Fitting a nanobody to a bacterial UPF0033 domain-containing protein

The target is a UPF0033 domain-containing protein from Bacteria, and the site on it poses a mixed chemical problem. Greasy side chains (Val16, Ile17, Met23, Met47) and Pro13 lie among charged ones: Lys24, Arg46 and Arg50 are positive, Glu51 is negative. A binder must cover the first group without leaving the second unanswered. The binder here is a nanobody, a single antibody domain that makes contact mainly through three loops, CDR1, CDR2 and CDR3. Both the structures and the outcomes below were computed by a model, not measured in a laboratory, so whether any of these designs really binds is unknown. Residues are numbered sequentially along each chain shown.

Target sequence: MAETVDARGLSCPQPVINAHKKMKETGSGTFEVLVDTATSRDNVTRMATREGWNAEVREEGEDILLVLKK

Starting nanobody sequence: QVQLQESGGGLVQAGGSLRLSCAVSGIDASDYFIYWYRQAPGKQRELVAIILSDGLIFYADSAKGRFTISRDNTKNTVYLQMDNLKPEDTAVYYCNANSLSDEYWGQGTQVTVSS

In the starting model, CDR1 placed Phe33 against the target's His20, Met47 and Glu51, and Tyr35 against Ile17. Framework residue Leu47 and CDR2 residue Ile50 both covered Pro13 and Ile17. Also in CDR2, Asp54 formed a salt bridge with Arg50, Leu56 lay against Arg46, and Phe58 met Cys12, Pro13 and Asn43. In CDR3, Leu100 sat among His20, Met23, Lys24 and Glu51, while Asn98, Ser99 and Asp102 hydrogen-bonded to Lys24, the last two through their backbones. Each trial altered the best design so far, and its mutations were carried forward only if the variant was predicted to be better.

Trial 1 combined p.Phe33Trp in CDR1 with p.Asn98Tyr and p.Leu100Gly in CDR3. This variant was predicted to bind the target far less avidly than the best design so far. Phe33 and Leu100 had both touched His20 and Glu51, and Asn98 had bonded to Lys24; the model could not place any of the three replacements with confidence. Glycine has no side chain to fill the space Leu100 had occupied, which may have contributed.

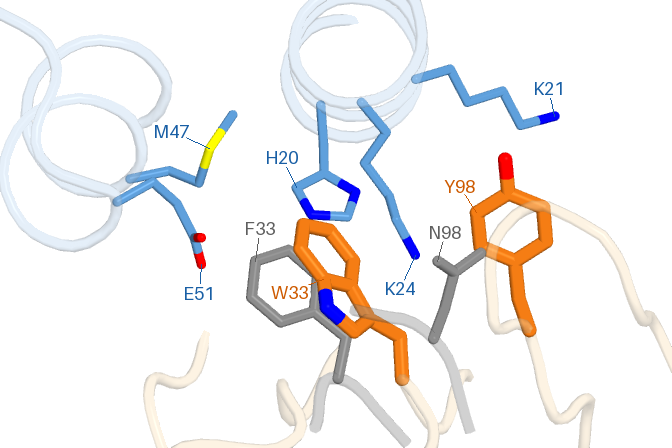
Close-up of p.Phe33Trp and p.Asn98Tyr near target residues His20, Lys21, Lys24, Met47 and Glu51, with the old side chains gray, the new ones orange and the target's residues blue. Dashes in these pictures mark polar contacts in a single prediction; the discussion ignores those that don't recur across predictions.

Trial 2 stayed within CDR3: p.Ser99Thr, p.Leu100Asp and p.Ser101Glu. With these three made, the binder was expected to bind the target far worse. Ser99's backbone bond to Lys24 and Leu100's broad contact were no longer reliably modelled, and Ser101 had only grazed Lys24 to begin with. Asp100 put a charge where a greasy side chain had met Met23, a plausible source of trouble, though the trial did not separate the three.

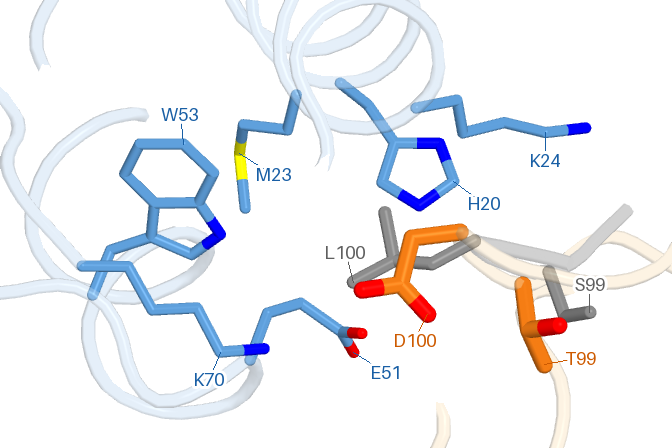
Close-up of p.Leu100Asp and p.Ser99Thr near target residues His20, Met23, Lys24, Glu51, Trp53 and Lys70.

Trial 3 tested p.Ser99Asn, p.Ser101Arg and p.Asp102Asn, again in CDR3. The predicted outcome for engagement of the target was a loss. Yet residues 99 and 102 kept their backbone hydrogen bonds to the target's Lys24, and residue 101 still made only slight contact with it. The contacts therefore do not explain the result.

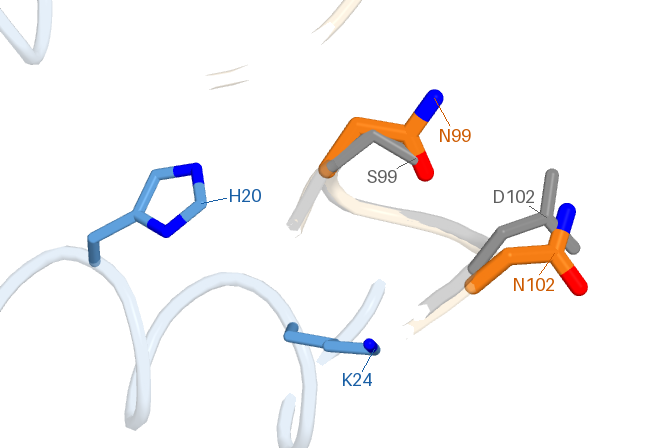
Close-up of p.Ser99Asn and p.Asp102Asn near target residues His20 and Lys24.

Trial 4 made one mutation, p.Leu52Asp, in CDR2. The predicted binding verdict was unfavorable. Leu52 had made only a light contact with the target's Met47, and Asp52 had no dependable position in the model. A charged side chain is a poor partner for greasy Met47, which probably accounts for some of the loss.

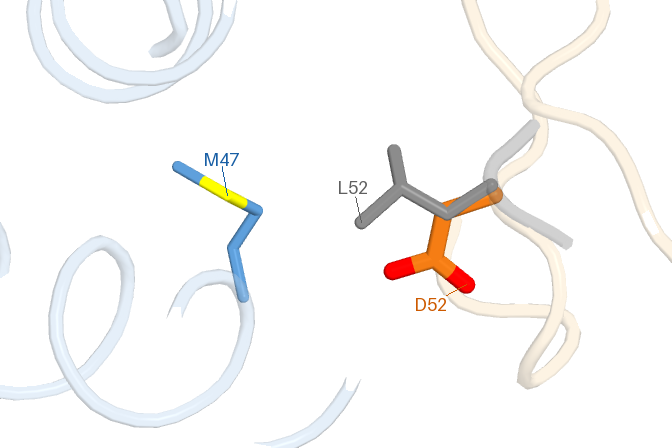
Close-up of p.Leu52Asp near target residue Met47.

Trial 5 joined p.Leu56Glu in CDR2 to p.Ser99Glu and p.Leu100Lys in CDR3. Predicted binding to the target was far lower. The earlier contacts were Leu56 with Arg46, Ser99's backbone with Lys24, and Leu100 with its four neighbors; none of the new side chains was placed with confidence. Lys100 brought a positive charge close to the target's own Lys24, which may have hurt, but the blame cannot be divided.

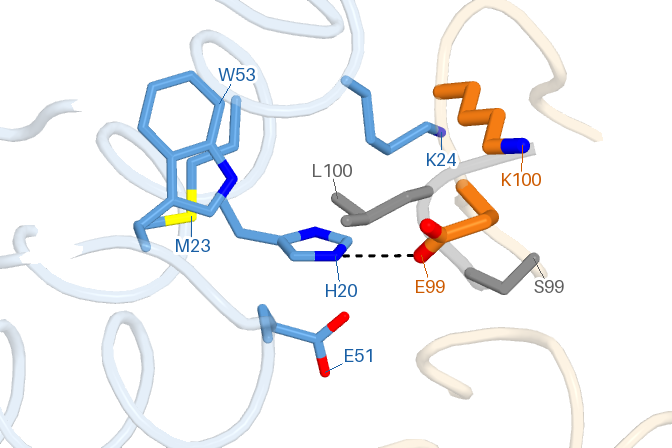
Close-up of p.Leu100Lys and p.Ser99Glu near target residues His20, Met23, Lys24, Glu51 and Trp53.

Trial 6 changed all three loops, with p.Tyr35Arg, p.Leu56Asp and p.Ser101Thr. The variant looked, by prediction, like a far worse binder than the best design so far. Tyr35 had covered Ile17 and Leu56 had covered Arg46, while Ser101 did little; the replacements had no settled positions. Arg35 set a charge against greasy Ile17, a likely mismatch, but the combination leaves each mutation's share unknown.

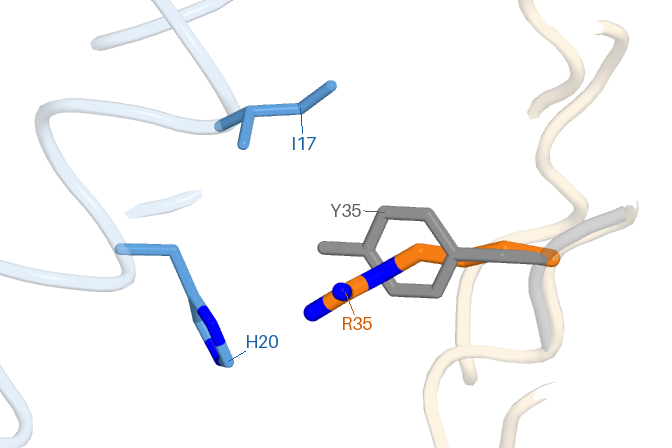
Close-up of p.Tyr35Arg near target residues Ile17 and His20, with the variant laid onto the earlier design's pose.

Trial 7 tested p.Leu100Gln alone. This variant was predicted to bind the target less avidly than the best design so far. Leu100 had touched His20, Met23, Lys24 and Glu51 from CDR3, and no trustworthy position emerged for Gln100. Glutamine is of similar size but polar, so the loss probably reflects a poorer match to the greasy part of this pocket.

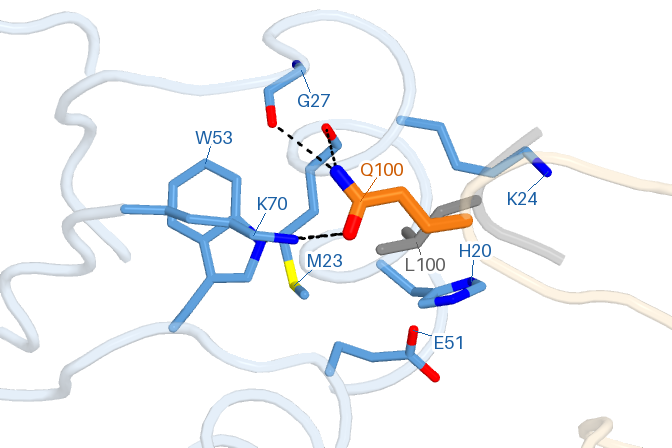
Close-up of p.Leu100Gln near target residues His20, Met23, Lys24, Gly27, Glu51, Trp53 and Lys70.

Trial 8 tested p.Tyr59Leu, at the end of CDR2. With it made, the binder was expected to bind the target about equally well. Tyr59 had only brushed Cys12 and Pro13, and Leu59 made no steady contact. Elsewhere, Ser53 gained hydrogen bonds to Arg50, while Phe33 lost Glu51, Leu47 lost Ile17 and Leu56 lost Arg46. These gains and losses may have offset one another. The mutation was not kept.

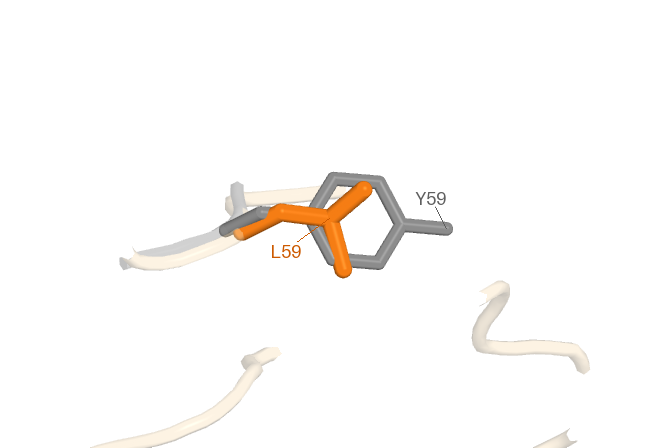
Close-up of p.Tyr59Leu, with the old binder laid onto the new pose and no target residue close enough to be drawn.

Trial 9 tested p.Phe58Met in CDR2. The predicted outcome for engagement of the target was no real change. Met58 held on to Phe58's contacts with Cys12, Pro13 and Asn43 and added Val16, while nearby Ile50 lost Ile17. Methionine is also large and greasy, which probably explains why it could stand in. Phe58 stayed in the design.

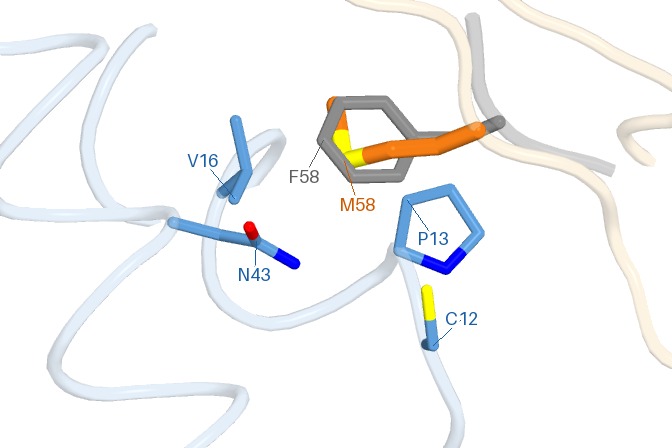
Close-up of p.Phe58Met near target residues Cys12, Pro13, Val16 and Asn43.

Trial 10 combined p.Leu56Met in CDR2 with p.Asn98Gln and p.Leu100Phe in CDR3. The predicted binding verdict was strongly unfavorable. Contacts with Arg46, Lys24 and the Leu100 pocket all lost their dependable modelling. Phe100 was greasy like leucine but bulkier, so it may have fitted poorly; the trial cannot isolate that effect.

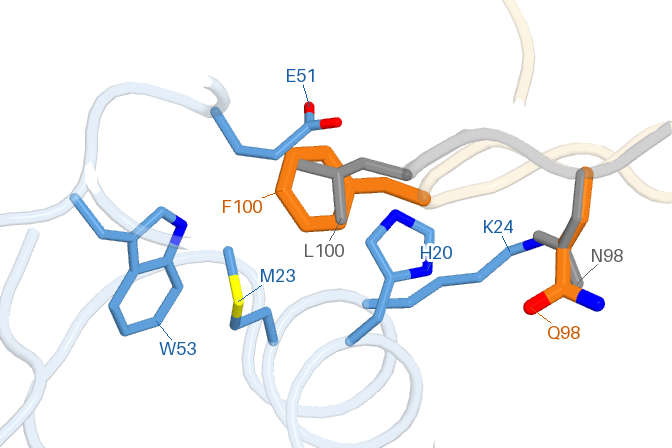
Close-up of p.Leu100Phe and p.Asn98Gln near target residues His20, Met23, Lys24, Glu51 and Trp53, with the variant laid onto the earlier design's pose.

Trial 11 combined p.Asp54Asn in CDR2 with p.Ser99Ala and p.Asp102Tyr in CDR3. Predicted binding to the target was far lower. Asp54 had held a salt bridge with Arg50, which uncharged asparagine cannot form, and residues 99 and 102 had bonded to Lys24 through their backbones. None of the new residues was confidently placed, and the contacts do not show which change mattered most.

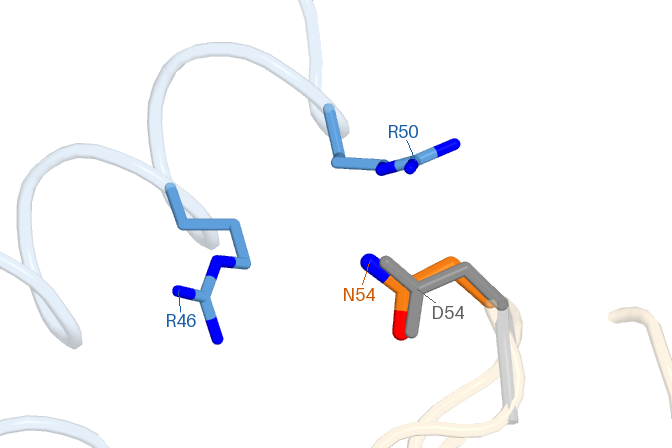
Close-up of p.Asp54Asn near target residues Arg46 and Arg50, with the variant laid onto the earlier design's pose.

Trial 12 tested p.Phe33Leu in CDR1. The variant looked, by prediction, like a worse binder than the best design so far. Phe33 had spanned His20, Met47 and Glu51, whereas Leu33 reached only His20. The smaller side chain, without an aromatic ring, probably covered too little of the target.

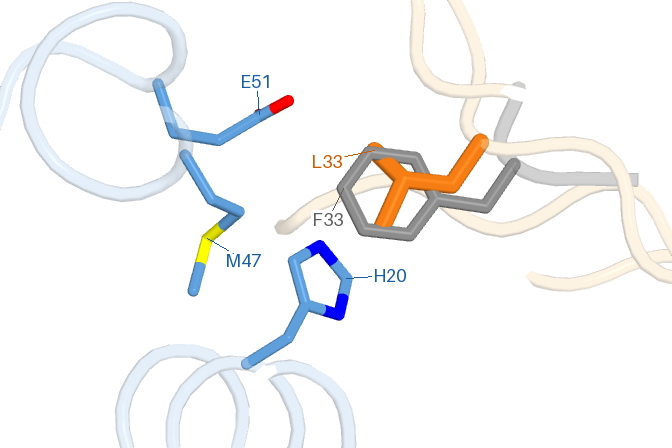
Close-up of p.Phe33Leu near target residues His20, Met47 and Glu51.

Trial 13 rewrote part of CDR3 with p.Ser99Leu, p.Leu100Ser and p.Ser101Asp. This variant was predicted to bind the target less avidly than the best design so far. Neither the backbone bond from residue 99 to Lys24 nor the contacts of residue 100 remained reliable. Ser100 was small and polar, a likely handicap beside Met23, though its neighbors changed too.

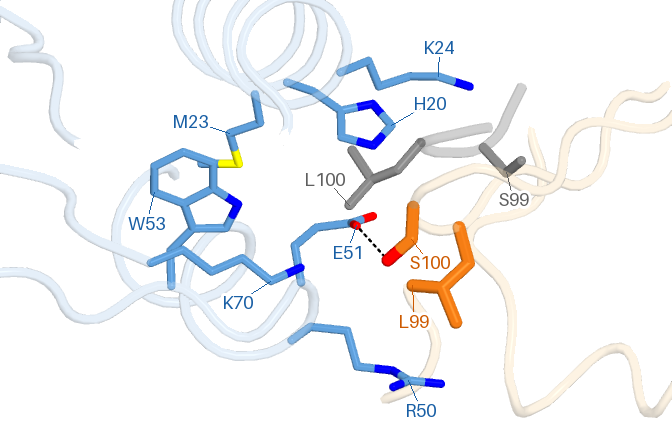
Close-up of p.Leu100Ser and p.Ser99Leu near target residues His20, Met23, Lys24, Arg50, Glu51, Trp53 and Lys70.

Trial 14 tested p.Ser53Asn in CDR2. With it made, the binder was expected to bind the target better. Ser53 had barely met Glu51; Asn53 formed a hydrogen bond with it. That came despite Phe33 losing Glu51, Leu47 losing Ile17 and Leu56 loosening from Arg46. The larger polar side chain probably suited the charged Glu51. Asn53 was carried forward in the new best design so far.

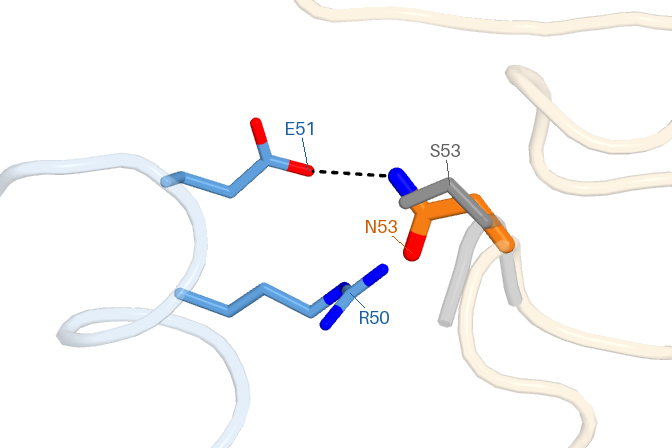
Close-up of p.Ser53Asn near target residues Arg50 and Glu51.

Trial 15 built on Asn53 with three more CDR2 mutations: p.Ile50Leu, p.Asp54Asn and p.Leu56Asp. The predicted outcome for engagement of the target was a large improvement. Leu50 covered Pro13 as well as Ile17, Asn54 kept its contact with Arg50, and Leu52 now rested on Met47. Asp56 formed a salt bridge with Arg46, where Leu56 had made only slight contact. That pairing of opposite charges probably helped, but the three mutations were never separated. All three joined Asn53 in the new best design so far.

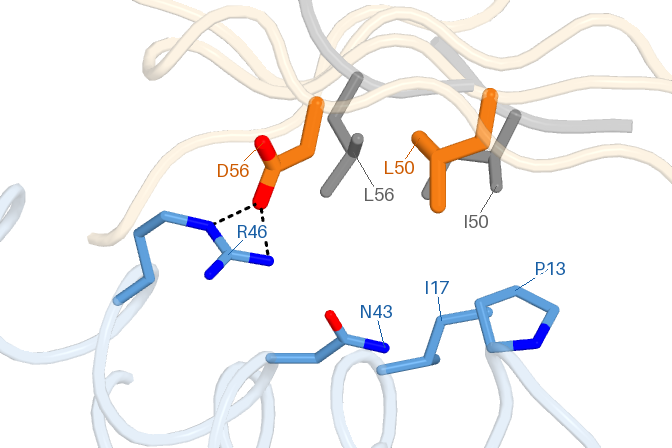
Close-up of p.Ile50Leu and p.Leu56Asp near target residues Pro13, Ile17, Asn43 and Arg46.

Trial 16 made p.Leu50Ala and p.Asn54Tyr in CDR2 and p.Leu100Phe in CDR3. The predicted binding verdict was strongly unfavorable. Leu50's cover of Pro13 and Ile17, Asn54's contact with Arg50 and Leu100's pocket all became uncertain. Alanine is much smaller than leucine and may have left Pro13 and Ile17 exposed, but the other two changes could matter as much.

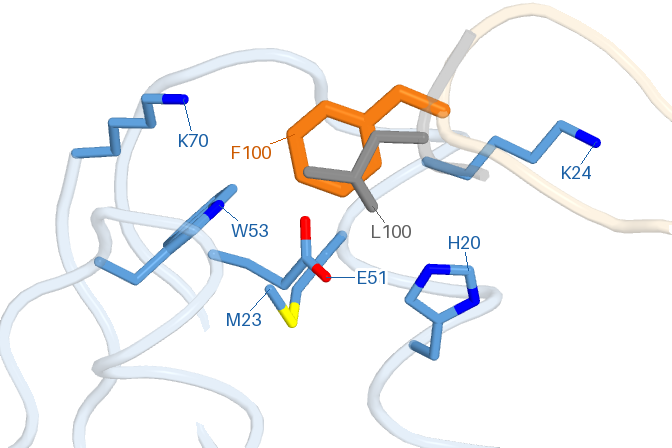
Close-up of p.Leu100Phe near target residues His20, Met23, Lys24, Glu51, Trp53 and Lys70.

Trial 17 made p.Asn53Asp, p.Asn54Leu and p.Phe58Tyr, all in CDR2. Predicted binding to the target was far lower. Leu54 still touched Arg50, and Tyr58 kept Phe58's contacts while adding a hydrogen bond to Asn43. Asp53, however, replaced a hydrogen bond to Glu51 with a second negative charge beside it, and Leu52 lost Met47. Repulsion between like charges is a reasonable suspect, though not an isolated one.

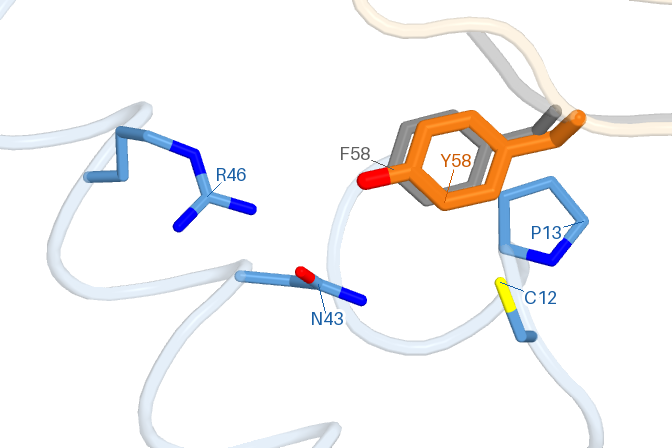
Close-up of p.Phe58Tyr near target residues Cys12, Pro13, Asn43 and Arg46.

Trial 18 made p.Leu50Ile in CDR2 with p.Ser99Ala and p.Asp102Ser in CDR3. The variant looked, by prediction, like a far worse binder than the best design so far. Both CDR3 positions kept their backbone bonds to Lys24. Ile50 only skimmed Pro13 and Ile17, and Leu52 lost Met47, so thinner greasy contact in CDR2 may be part of the reason.

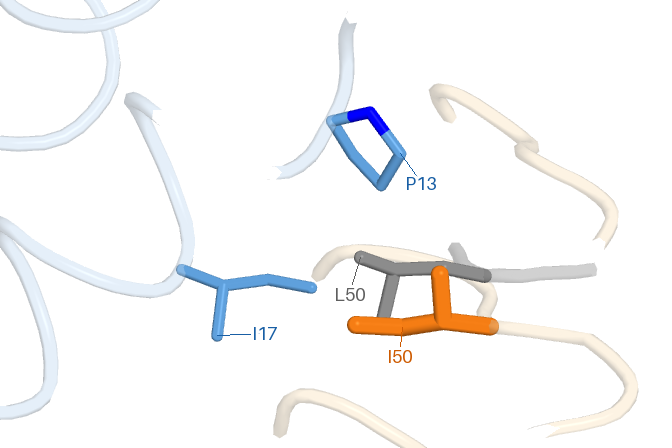
Close-up of p.Leu50Ile near target residues Pro13 and Ile17.

Trial 19 made p.Leu50Ile and p.Asn53Ser in CDR2 with p.Ser101Leu in CDR3. This variant was predicted to bind the target far less avidly than the best design so far. Ile50 kept Pro13 but lost Ile17, Ser53 gave up the hydrogen bond to Glu51, and Leu101 touched Lys24 as lightly as serine had. Losing the longer polar side chain at 53 probably contributed, in line with trial 14.

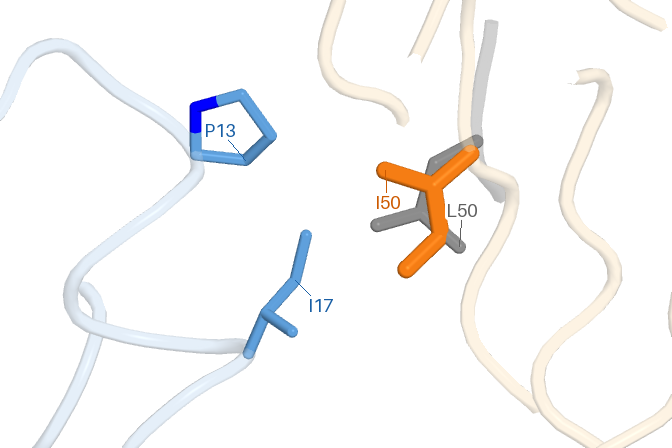
Close-up of p.Leu50Ile near target residues Pro13 and Ile17.

The best design overall was therefore the one from trial 15, with Leu50, Asn53, Asn54 and Asp56, and it was predicted to bind far better than the starting nanobody.

Best design sequence: QVQLQESGGGLVQAGGSLRLSCAVSGIDASDYFIYWYRQAPGKQRELVALILNNGDIFYADSAKGRFTISRDNTKNTVYLQMDNLKPEDTAVYYCNANSLSDEYWGQGTQVTVSS

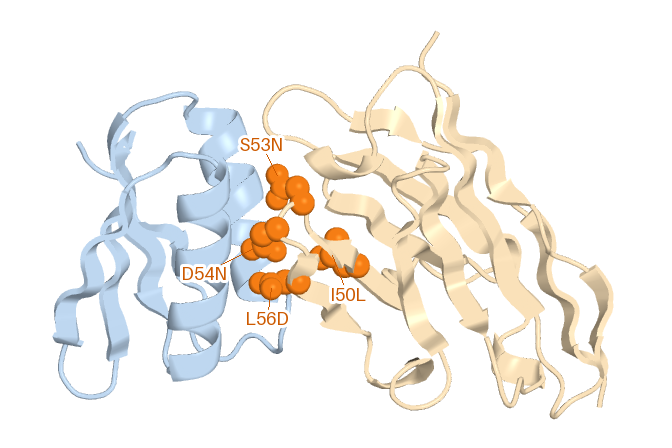
The whole final complex, with the target pale blue, the binder pale orange and the side chains that differ from the start (Leu50, Asn53, Asn54 and Asp56) as orange spheres.

Taken together, the predictions favor a binder that matches each patch of this target in kind. Against the greasy surface, they favor Phe at 33, where Leu alone was worse, and Leu at 52, where Asp alone was worse. They also favor Leu at 100, between His20, Met23, Lys24 and Glu51: Gln alone was worse, and every other replacement there failed in company. Large greasy side chains suit 58, where Met did about as well as Phe. Leu at 50 and Tyr at 35 are reasonable choices, but their evidence comes only from combinations.

Against the charged surface, the clearest preference is Asn at 53, facing Glu51; an acid there is best avoided. Asp at 56 can pair with Arg46, yet the same residue was also part of a failed combination in trial 6, so its value may depend on its surroundings. Asn at 54 likewise appeared in both a failed and a successful set. In CDR3, Asn98 and the backbones of 99 and 102 meet Lys24. Keeping those residues is the cautious course, although trials 3 and 18 show that preserving the backbone bonds does not by itself preserve predicted binding.